# Editing a minibinder against a ferredoxin

The target was a ferredoxin from Pseudonocardiaceae.

Target sequence: MSPLGFGPTVRVLADQCAGSGACRRVAPEVFGADGRGWVVLLDPHPAAERLDQVLDAQDACPLAVIEVVDENGDPLG

Starting minibinder: SPLKMSKKQIQTINKQAFENIELIGPDSEVGERLKEKIREVMRPVAEALDKGEEIPDDKLEALLAVAQEIADAAAQ

Predicted starting complex, target first:
């Protein structure tokens, strides 16, 4: 668990997303889809315990539109 | 081959298209239309990449045509 509630911050370049579904298959609690199938960020500050799952989702994204950062904005993945 | 493109090359095309849309005006009528076009032609390409499948030639050609249209518009 991140100290003081500082789990990772997840950002998505939603405009650039093609809606493949890779991220929501891997981390369905963090990533969802809108009515057109485009990515929606359900939980932008997941618990620290989900970091590996979120990094797996980042790696699975075919267009590399997911950013995962720490409290300083520095990349975790 | 010029029609064989890697995942990284596809990612670069996507980023460059959106950078060009920034130059056009992403909230303009033209910018909004071009965002929709690039997203629609990219979808089957991204799906193929996700599945580890070869990108169909017609889908890649459509992507390249829209990316060129966006680049031409940004050059005005």
């Amino acid at each position: 668990m991140s100290p003081l509630g500082f789990g990772p911050t997840v950002r998505v370049l939603a405009d650039q997303c093609a809606g493949s579904g890779a991220c929501r298959r891997v981390a369905p609690e963090v990533f969802g889809a809108d009515g057109r199938g485009w990515v929606v960020l359900l939980d932008p500050h997941p618990a620290a315990e989900r970091l590996d799952q979120v990094l797996d989702a980042q790696d699975a994204c075919p267009l590399a539109v997911i950013e995962v950062v720490d409290e300083n904005g520095d990349p975790l993945g | 081959s010029p029609l064989k493109m890697s995942k990284k090359q596809i990612q670069t095309i996507n980023k460059q298209a959106f950078e060009n849309i920034e130059l056009i005006g992403p909230d303009s009528e033209v910018g909004e239309r071009l965002k929709e076009k690039i997203r629609e032609v990219m979808r089957p390409v991204a799906e193929a990449l996700d599945k580890g499948e070869e990108i169909p030639d017609d889908k890649l050609e459509a992507l390249l045509a829209v990316a060129q249209e966006i680049a031409d518009a940004a050059a005005q």

All structures and binding changes here came from a model's predictions for each variant, and none was measured.

## Contacts along the binder's first two helices

The first mutant combined Asn14Val, Lys35Tyr and Leu49Phe. On binder helix 1, Asn14 had hydrogen-bonded to the backbone of target Gln16. On helix 2, Lys35 had grazed target Asp15, and Leu49 had rested on target Pro62. The set was predicted to weaken binding relative to the starting design, which remained the baseline. The model could not place the mutant reliably. Valine's side chain cannot hydrogen-bond, but any of the edits could have been responsible.

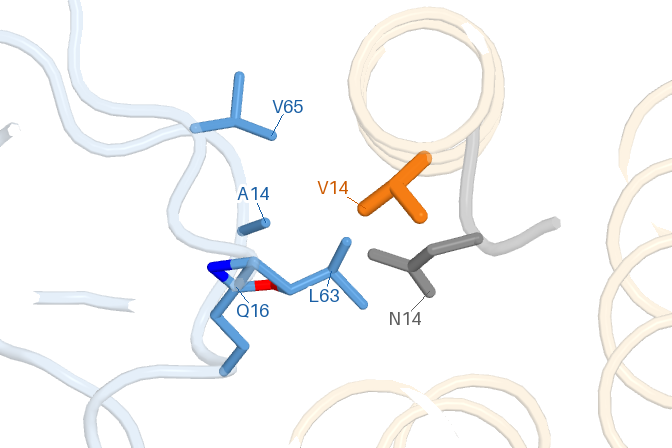
Binder edit Asn14Val, with the old side chain in gray, the new one in orange, and target residues including Gln16 and Leu63 in blue. Throughout, dashed lines are the polar contacts of just the one model drawn; the discussion ignores those that don't recur across predictions.

Asn14Met alone replaced the binder amide that had bonded to target Gln16. It was predicted to be deleterious, and the binding geometry became uncertain. A flexible, nonpolar chain was probably a poor substitute for a polar group beside the target backbone.

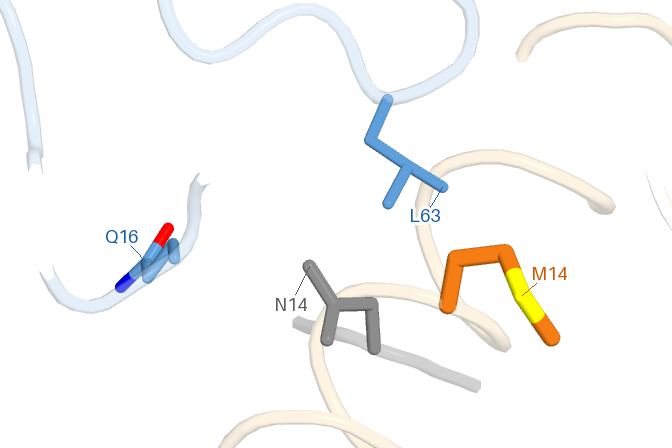
Binder edit Asn14Met beside target Gln16 and Leu63.

Next came Lys15Ile, Arg39Met and Ala46Val. Binder Lys15 had brushed target Gln16, Arg39 had lain against target Asp15 and Trp38, and Ala46 had touched target Leu63. Binding was predicted to weaken, and no dependable complex emerged. Removing a positive charge near an aspartate and crowding the alanine site were both plausible causes.

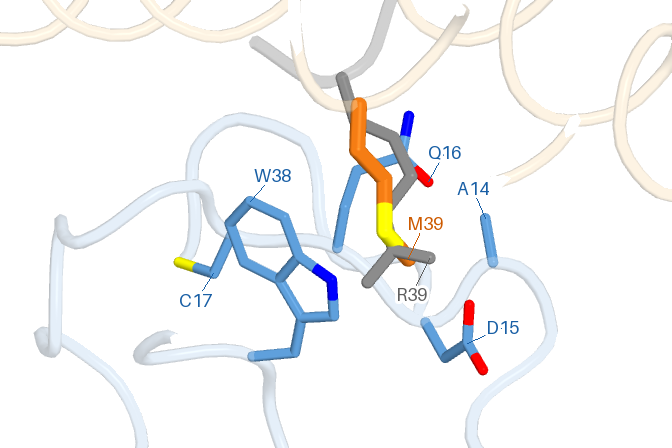
Binder edit Arg39Met near target Asp15, Gln16 and Trp38.

Asn14Ile with Arg39Asp changed the binder's link to the target Gln16 backbone and its contact with target Asp15 and Trp38. The pair was predicted to be deleterious. The new contacts were unresolved, although an aspartate facing target Asp15 would be expected to repel it.

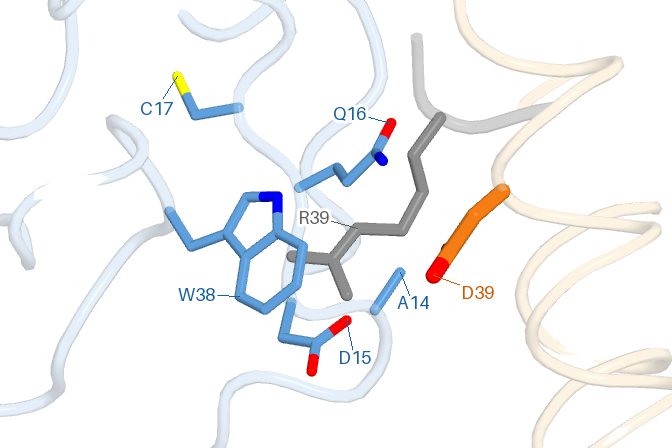
Binder edit Arg39Asp near target Asp15, Gln16 and Trp38.

Phe18Ser and Ala46Val altered the binder ring that had covered target Asp15 and Gln16, along with the methyl group against target Leu63. This mutant was predicted to weaken binding and had no well-defined placement. Serine may have offered too little surface, or valine too much bulk.

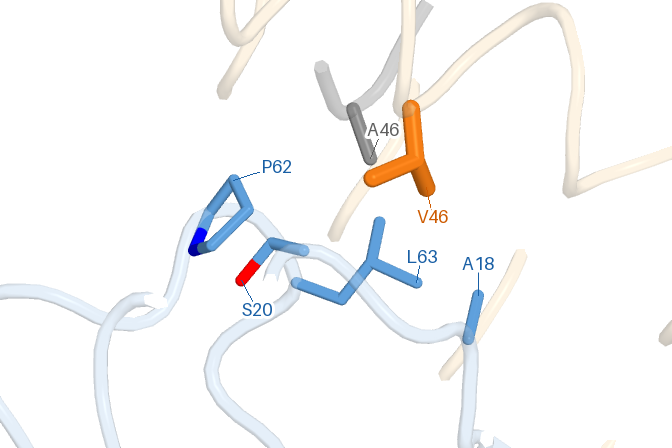
Binder edit Ala46Val among target Ala18, Ser20, Pro62 and Leu63.

Arg43Lys replaced a helix 2 arginine that had hydrogen-bonded to the backbone of target Arg36 and leaned on target Trp38. The edit was predicted to be neutral and was not kept. Lysine gave up those contacts and only skimmed target Ala18, while binder Ala46 gained contact with target Pro62. Either the arginine contributed little or the new packing offset its loss.

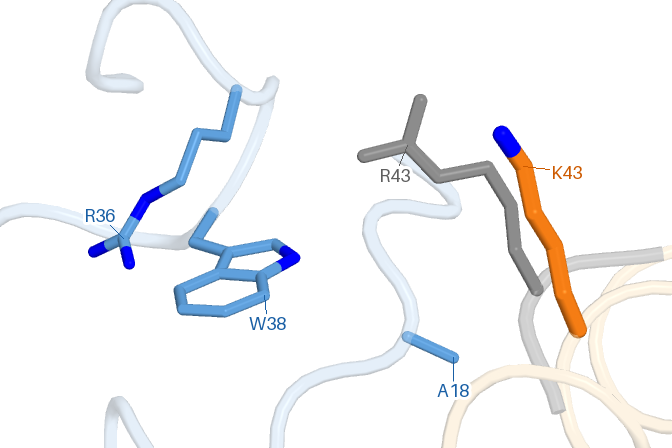
Binder edit Arg43Lys with target Ala18, Arg36 and Trp38.

## Around target Gln16 and Leu63

Ile10Lys, Phe18Trp and Leu49Ile came together. Binder Ile10 had only just reached target Leu63, Phe18 had covered target Asp15 and Gln16, and Leu49 had met target Pro62. The combination was predicted to strengthen binding greatly, and it became the baseline.

Trp18 and Ile49 kept their predecessors' partners, while Lys10 made no lasting contact. Binder Ala46 gained target Pro62 as binder Lys7 lost it, and binder Asn14 and Arg43 lost their hydrogen bonds to the target backbone. The larger ring or the reshaped aliphatic chain may have seated the helices better, but no single edit could be credited.

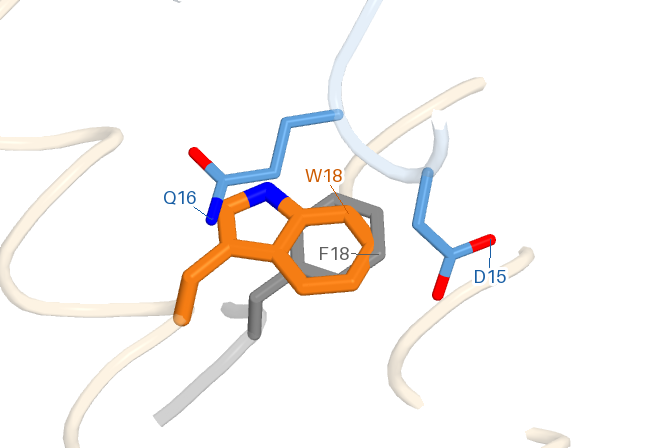
Binder edit Phe18Trp beside target Asp15 and Gln16.

Asn14His changed a binder residue that by now made only glancing contact with target Gln16 and Leu63. It was predicted to be beneficial and was carried forward. Histidine settled against both residues, and binder Gln11 gained a hydrogen bond to the backbone of target Cys61. The flat, polar ring probably suited a gap bordered by both an amide and a hydrocarbon side chain.

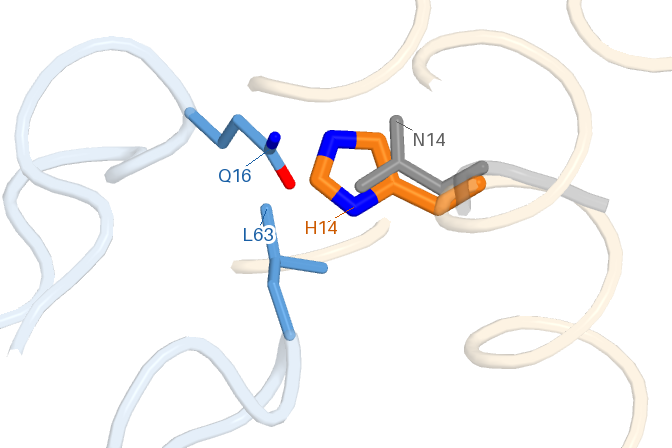
Binder edit Asn14His with target Gln16 and Leu63.

## Helix 2 and target Asp15, Ser20 and Arg25

The next mutant carried Arg39Ile and Ala46Met. In the baseline, binder Arg39 formed a salt bridge with target Asp15, hydrogen-bonded to its backbone and lay against target Trp38. Binder Ala46 sat against target Pro62 and Leu63. The pair was predicted to be strongly deleterious, leaving no trustworthy arrangement of the chains. Isoleucine could not supply arginine's polar interactions, and methionine may have been too long for the alanine site.

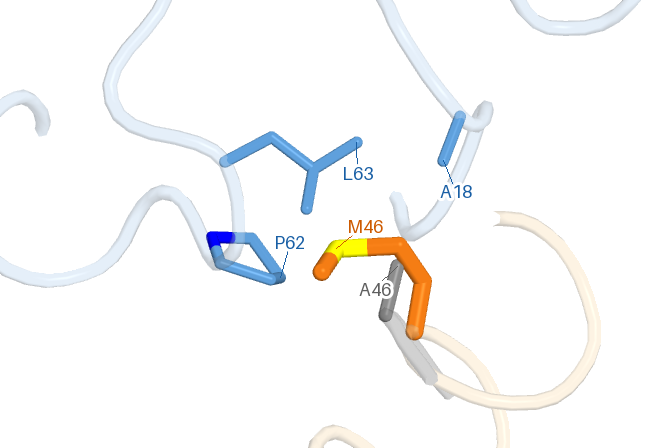
Binder edit Ala46Met, overlaid on the earlier design's pose, with target Ala18, Pro62 and Leu63.

Glu22Asp on helix 1 and Glu47Met on helix 2 changed binder glutamates that had no persistent contact with the target. Together they were predicted to strengthen binding, and both entered the baseline. Asp22 still had no steady partner, whereas Met47 lay against target Ser20. This added packing made methionine the likelier contributor, though neither edit was tried alone.

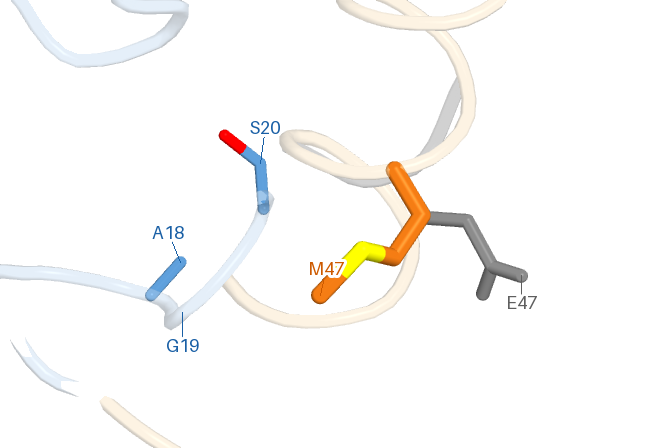
Binder edit Glu47Met beside target Ala18, Gly19 and Ser20.

Arg39Val and Asp50Arg changed two charged binder sites. Arg39 had engaged target Asp15 and Trp38, while Asp50 had touched target Ser20 and formed a salt bridge with target Arg25. Binding was predicted to weaken sharply. The binder adopted a different pose, with Val39 against target Asp56 and Arg50 against target Gln58 and Ala64, hydrogen-bonded to the Gln58 backbone. The original charge pairs had probably helped set its orientation.

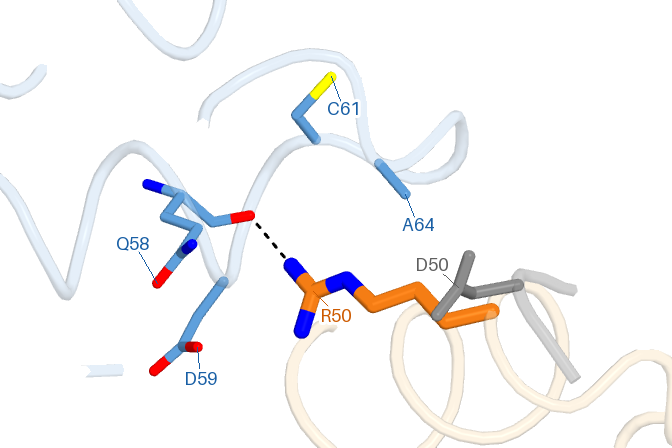
Binder edit Asp50Arg, with the old binder overlaid on the new pose, near target Gln58, Asp59, Cys61 and Ala64.

Trp18Val, Met47Gln and Asp50Glu altered the binder's ring over target Asp15 and Gln16, its packing at target Ser20 and its salt bridge to target Arg25. The mutant was predicted to be highly deleterious, and its contacts could not be assigned. Keeping the negative charge was not enough here. Glutamate's extra length, the missing ring or the more polar residue at position 47 could each have mattered.

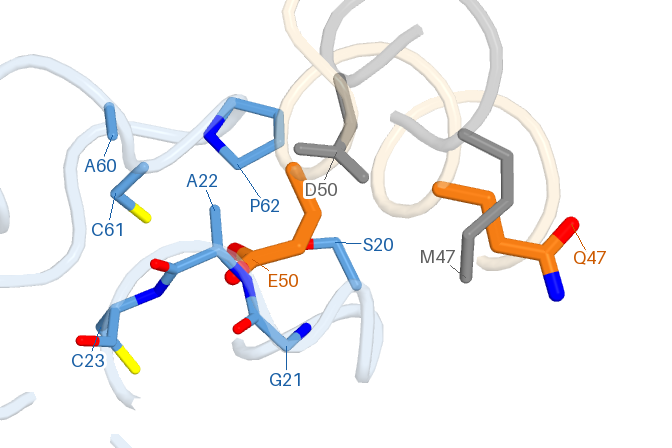
Binder edits Asp50Glu and Met47Gln, overlaid on the earlier design's pose, near target Ser20, Ala22 and Pro62.

## The rings facing target Asp15 and Gln16

His14Ile exchanged the binder ring that had rested on target Gln16 and Leu63 for a branched hydrocarbon. It was predicted to weaken binding. Isoleucine scarcely reached target Leu63, and binder Trp18 lost contact with target Asp15. Binder Lys15 gained a hydrogen bond to the target Ala64 backbone and binder Met42 reached target Gln16, apparently without compensating. As with methionine earlier, hydrophobicity alone seemed insufficient at this position.

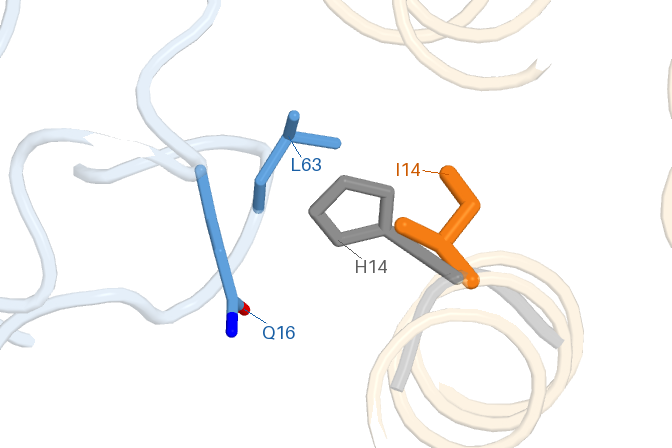
Binder edit His14Ile with target Gln16 and Leu63.

Trp18Leu, Arg39Asn and Asp50Glu followed. Binder Trp18 had covered target Asp15 and Gln16, while Arg39 and Asp50 had paired with target Asp15 and Arg25, respectively. A large loss of binding was predicted, with no convincing docked structure. Asparagine lacks arginine's reach and charge, and leucine lacks tryptophan's broad face, so the region around target Asp15 may have suffered twice.

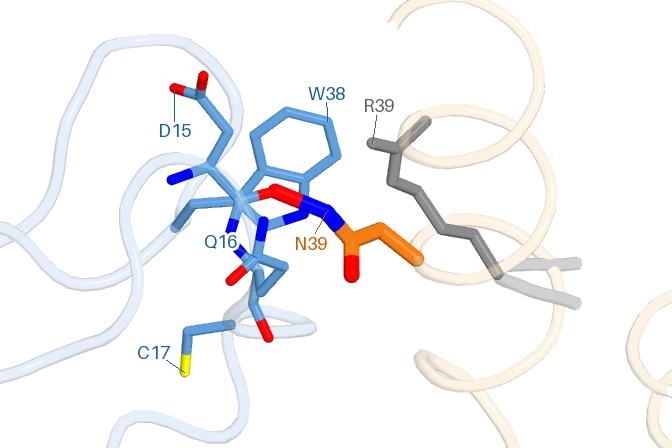
Binder edit Arg39Asn near target Asp15, Gln16, Cys17 and Trp38.

## Helix 2 against target Pro62 and Leu63

Another mutant joined Lys7Met, Arg39Met and Ala46Ile. Binder Lys7 had by now formed a hydrogen bond to the backbone of target Asp59, Arg39 had held target Asp15 and Trp38, and Ala46 had met target Pro62 and Leu63. The set was predicted to be strongly deleterious. The model found no clear binding mode, so lost polar contacts could not be separated from possible crowding.

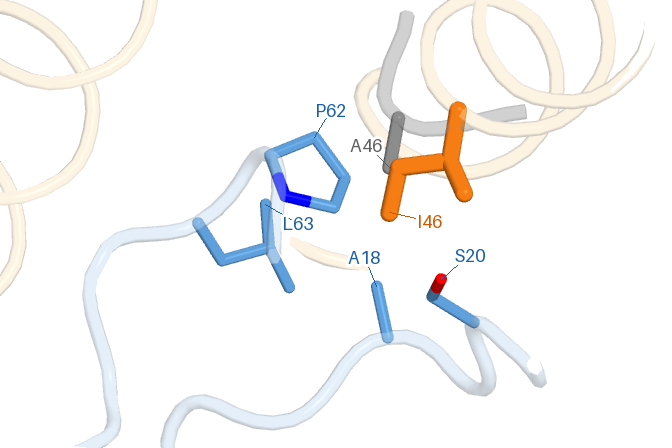
Binder edit Ala46Ile among target Ala18, Ser20, Pro62 and Leu63.

Ala46Val on its own enlarged the binder side chain facing target Pro62 and Leu63. It was predicted to weaken binding greatly. Valine kept both partners and also reached target Ala18 and Ser20, so touching more residues did not mean a better fit. Its branches probably kept the helix from seating closely, an explanation consistent with every mutant that enlarged this position.

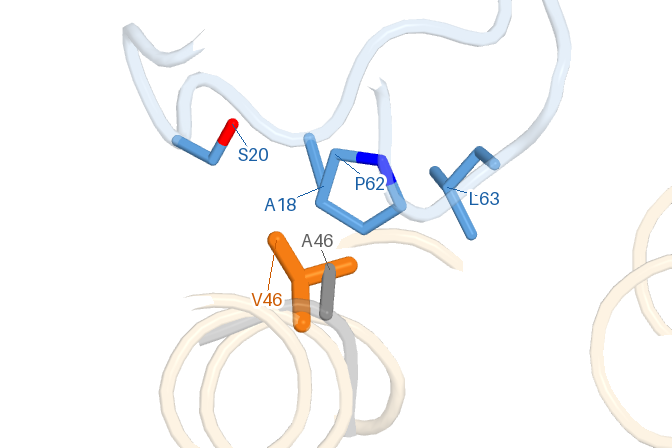
Binder edit Ala46Val with target Ala18, Ser20, Pro62 and Leu63.

Trp18Asn, Ala46Val and Asp50Phe replaced the binder's ring on target Asp15 and Gln16, its methyl on target Pro62 and Leu63, and its acid beside target Ser20 and Arg25. The predicted effect was severely deleterious, and the binder's position was left uncertain. Valine alone had been costly, and losing the tryptophan and a salt bridge may have added to the problem.

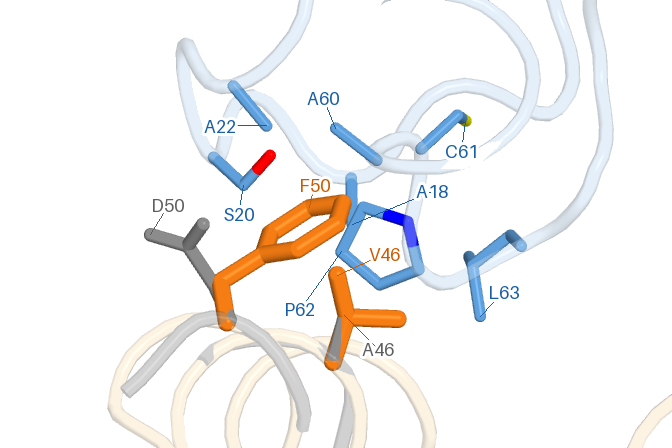
Binder edits Asp50Phe and Ala46Val, overlaid on the earlier design's pose, near target Ser20, Ala22, Pro62 and Leu63.

## Along the face of helix 1

His14Asn and Trp18Phe restored two of the binder's starting residues. His14 had contacted target Gln16 and Leu63, and Trp18 had covered target Asp15 and Gln16. The reversal was predicted to weaken binding substantially. Asn14 only brushed its partners, Phe18 retained just target Gln16, and binder Arg39 lost its salt bridge to target Asp15. The larger side chains may therefore have supported a neighboring interaction as well as their own.

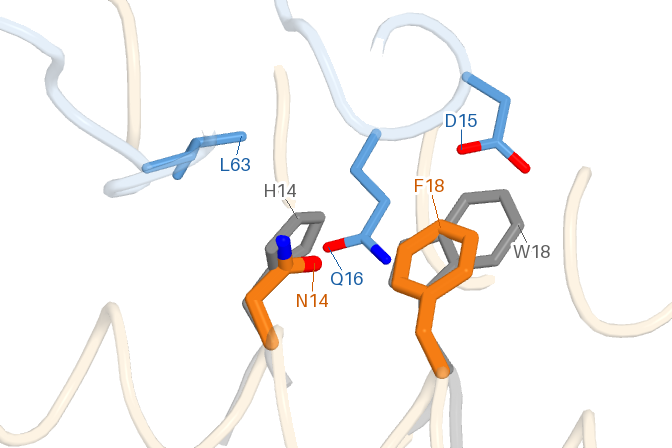
Binder edits Trp18Phe and His14Asn with target Asp15, Gln16 and Leu63.

Lys7Ile and Gln11Val changed polar residues early in helix 1. Binder Lys7 had hydrogen-bonded to the target Asp59 backbone, and Gln11 to the target Pro62 backbone while lying against target Pro62, Leu63 and Ala64. The pair was predicted to be strongly deleterious. Ile7 had no stable contact, Val11 touched only target Leu63, and binder Arg39 lost its salt bridge, although binder Lys15 gained hydrogen bonds to target Gln16 and the target Ala64 backbone. The longer, polar side chains had probably helped align the helix.

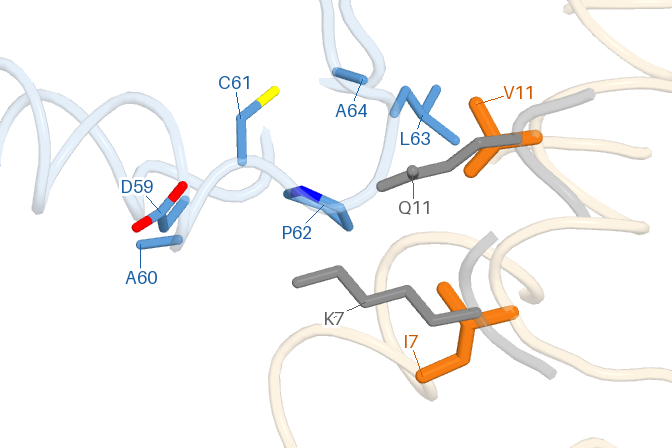
Binder edits Gln11Val and Lys7Ile near target Asp59, Pro62, Leu63 and Ala64.

## The interface as a whole

The best design carried Ile10Lys, Asn14His, Phe18Trp, Glu22Asp, Glu47Met and Leu49Ile. It was predicted to bind far better than the starting design, and its interface was modelled with confidence.

Final sequence: SPLKMSKKQKQTIHKQAWENIDLIGPDSEVGERLKEKIREVMRPVAMAIDKGEEIPDDKLEALLAVAQEIADAAAQ

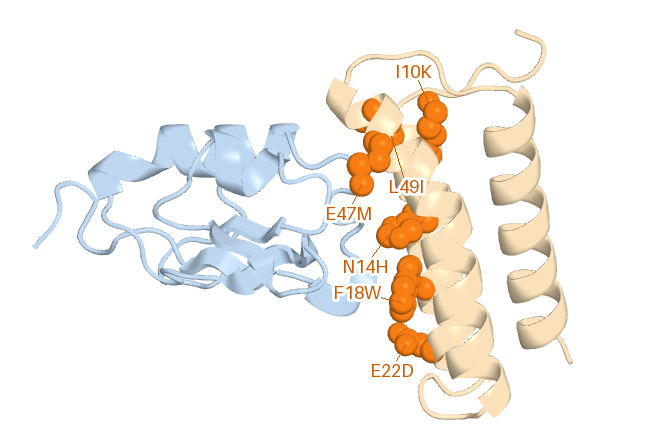
The final complex, with the target in pale blue, the binder in pale orange and the side chains that differ from the start as orange spheres.

On binder helix 1, the predictions favored polar side chains able to reach the target backbone, with Lys7 bonding to target Asp59 and Gln11 to target Pro62. They also favored histidine at position 14, against target Gln16 and Leu63, and a broad tryptophan at 18, over target Asp15 and Gln16.

On helix 2, they favored complementary charges, with Arg39 at target Asp15 and Trp38 and Asp50 at target Arg25. Between these, nonpolar Met42, Ala46 and Ile49 covered the target's Pro62 and Leu63, and Met47 reached target Ser20.

Single edits gave the clearest evidence, pointing to a polar ring at binder position 14 and a very small side chain at 46. The other preferences rested on combined edits or modelled contacts. The predictions argued against aliphatic residues at 14, added bulk at 46, and combinations that shrank Trp18, removed the charges at 39 and 50, or made positions 7 and 11 nonpolar.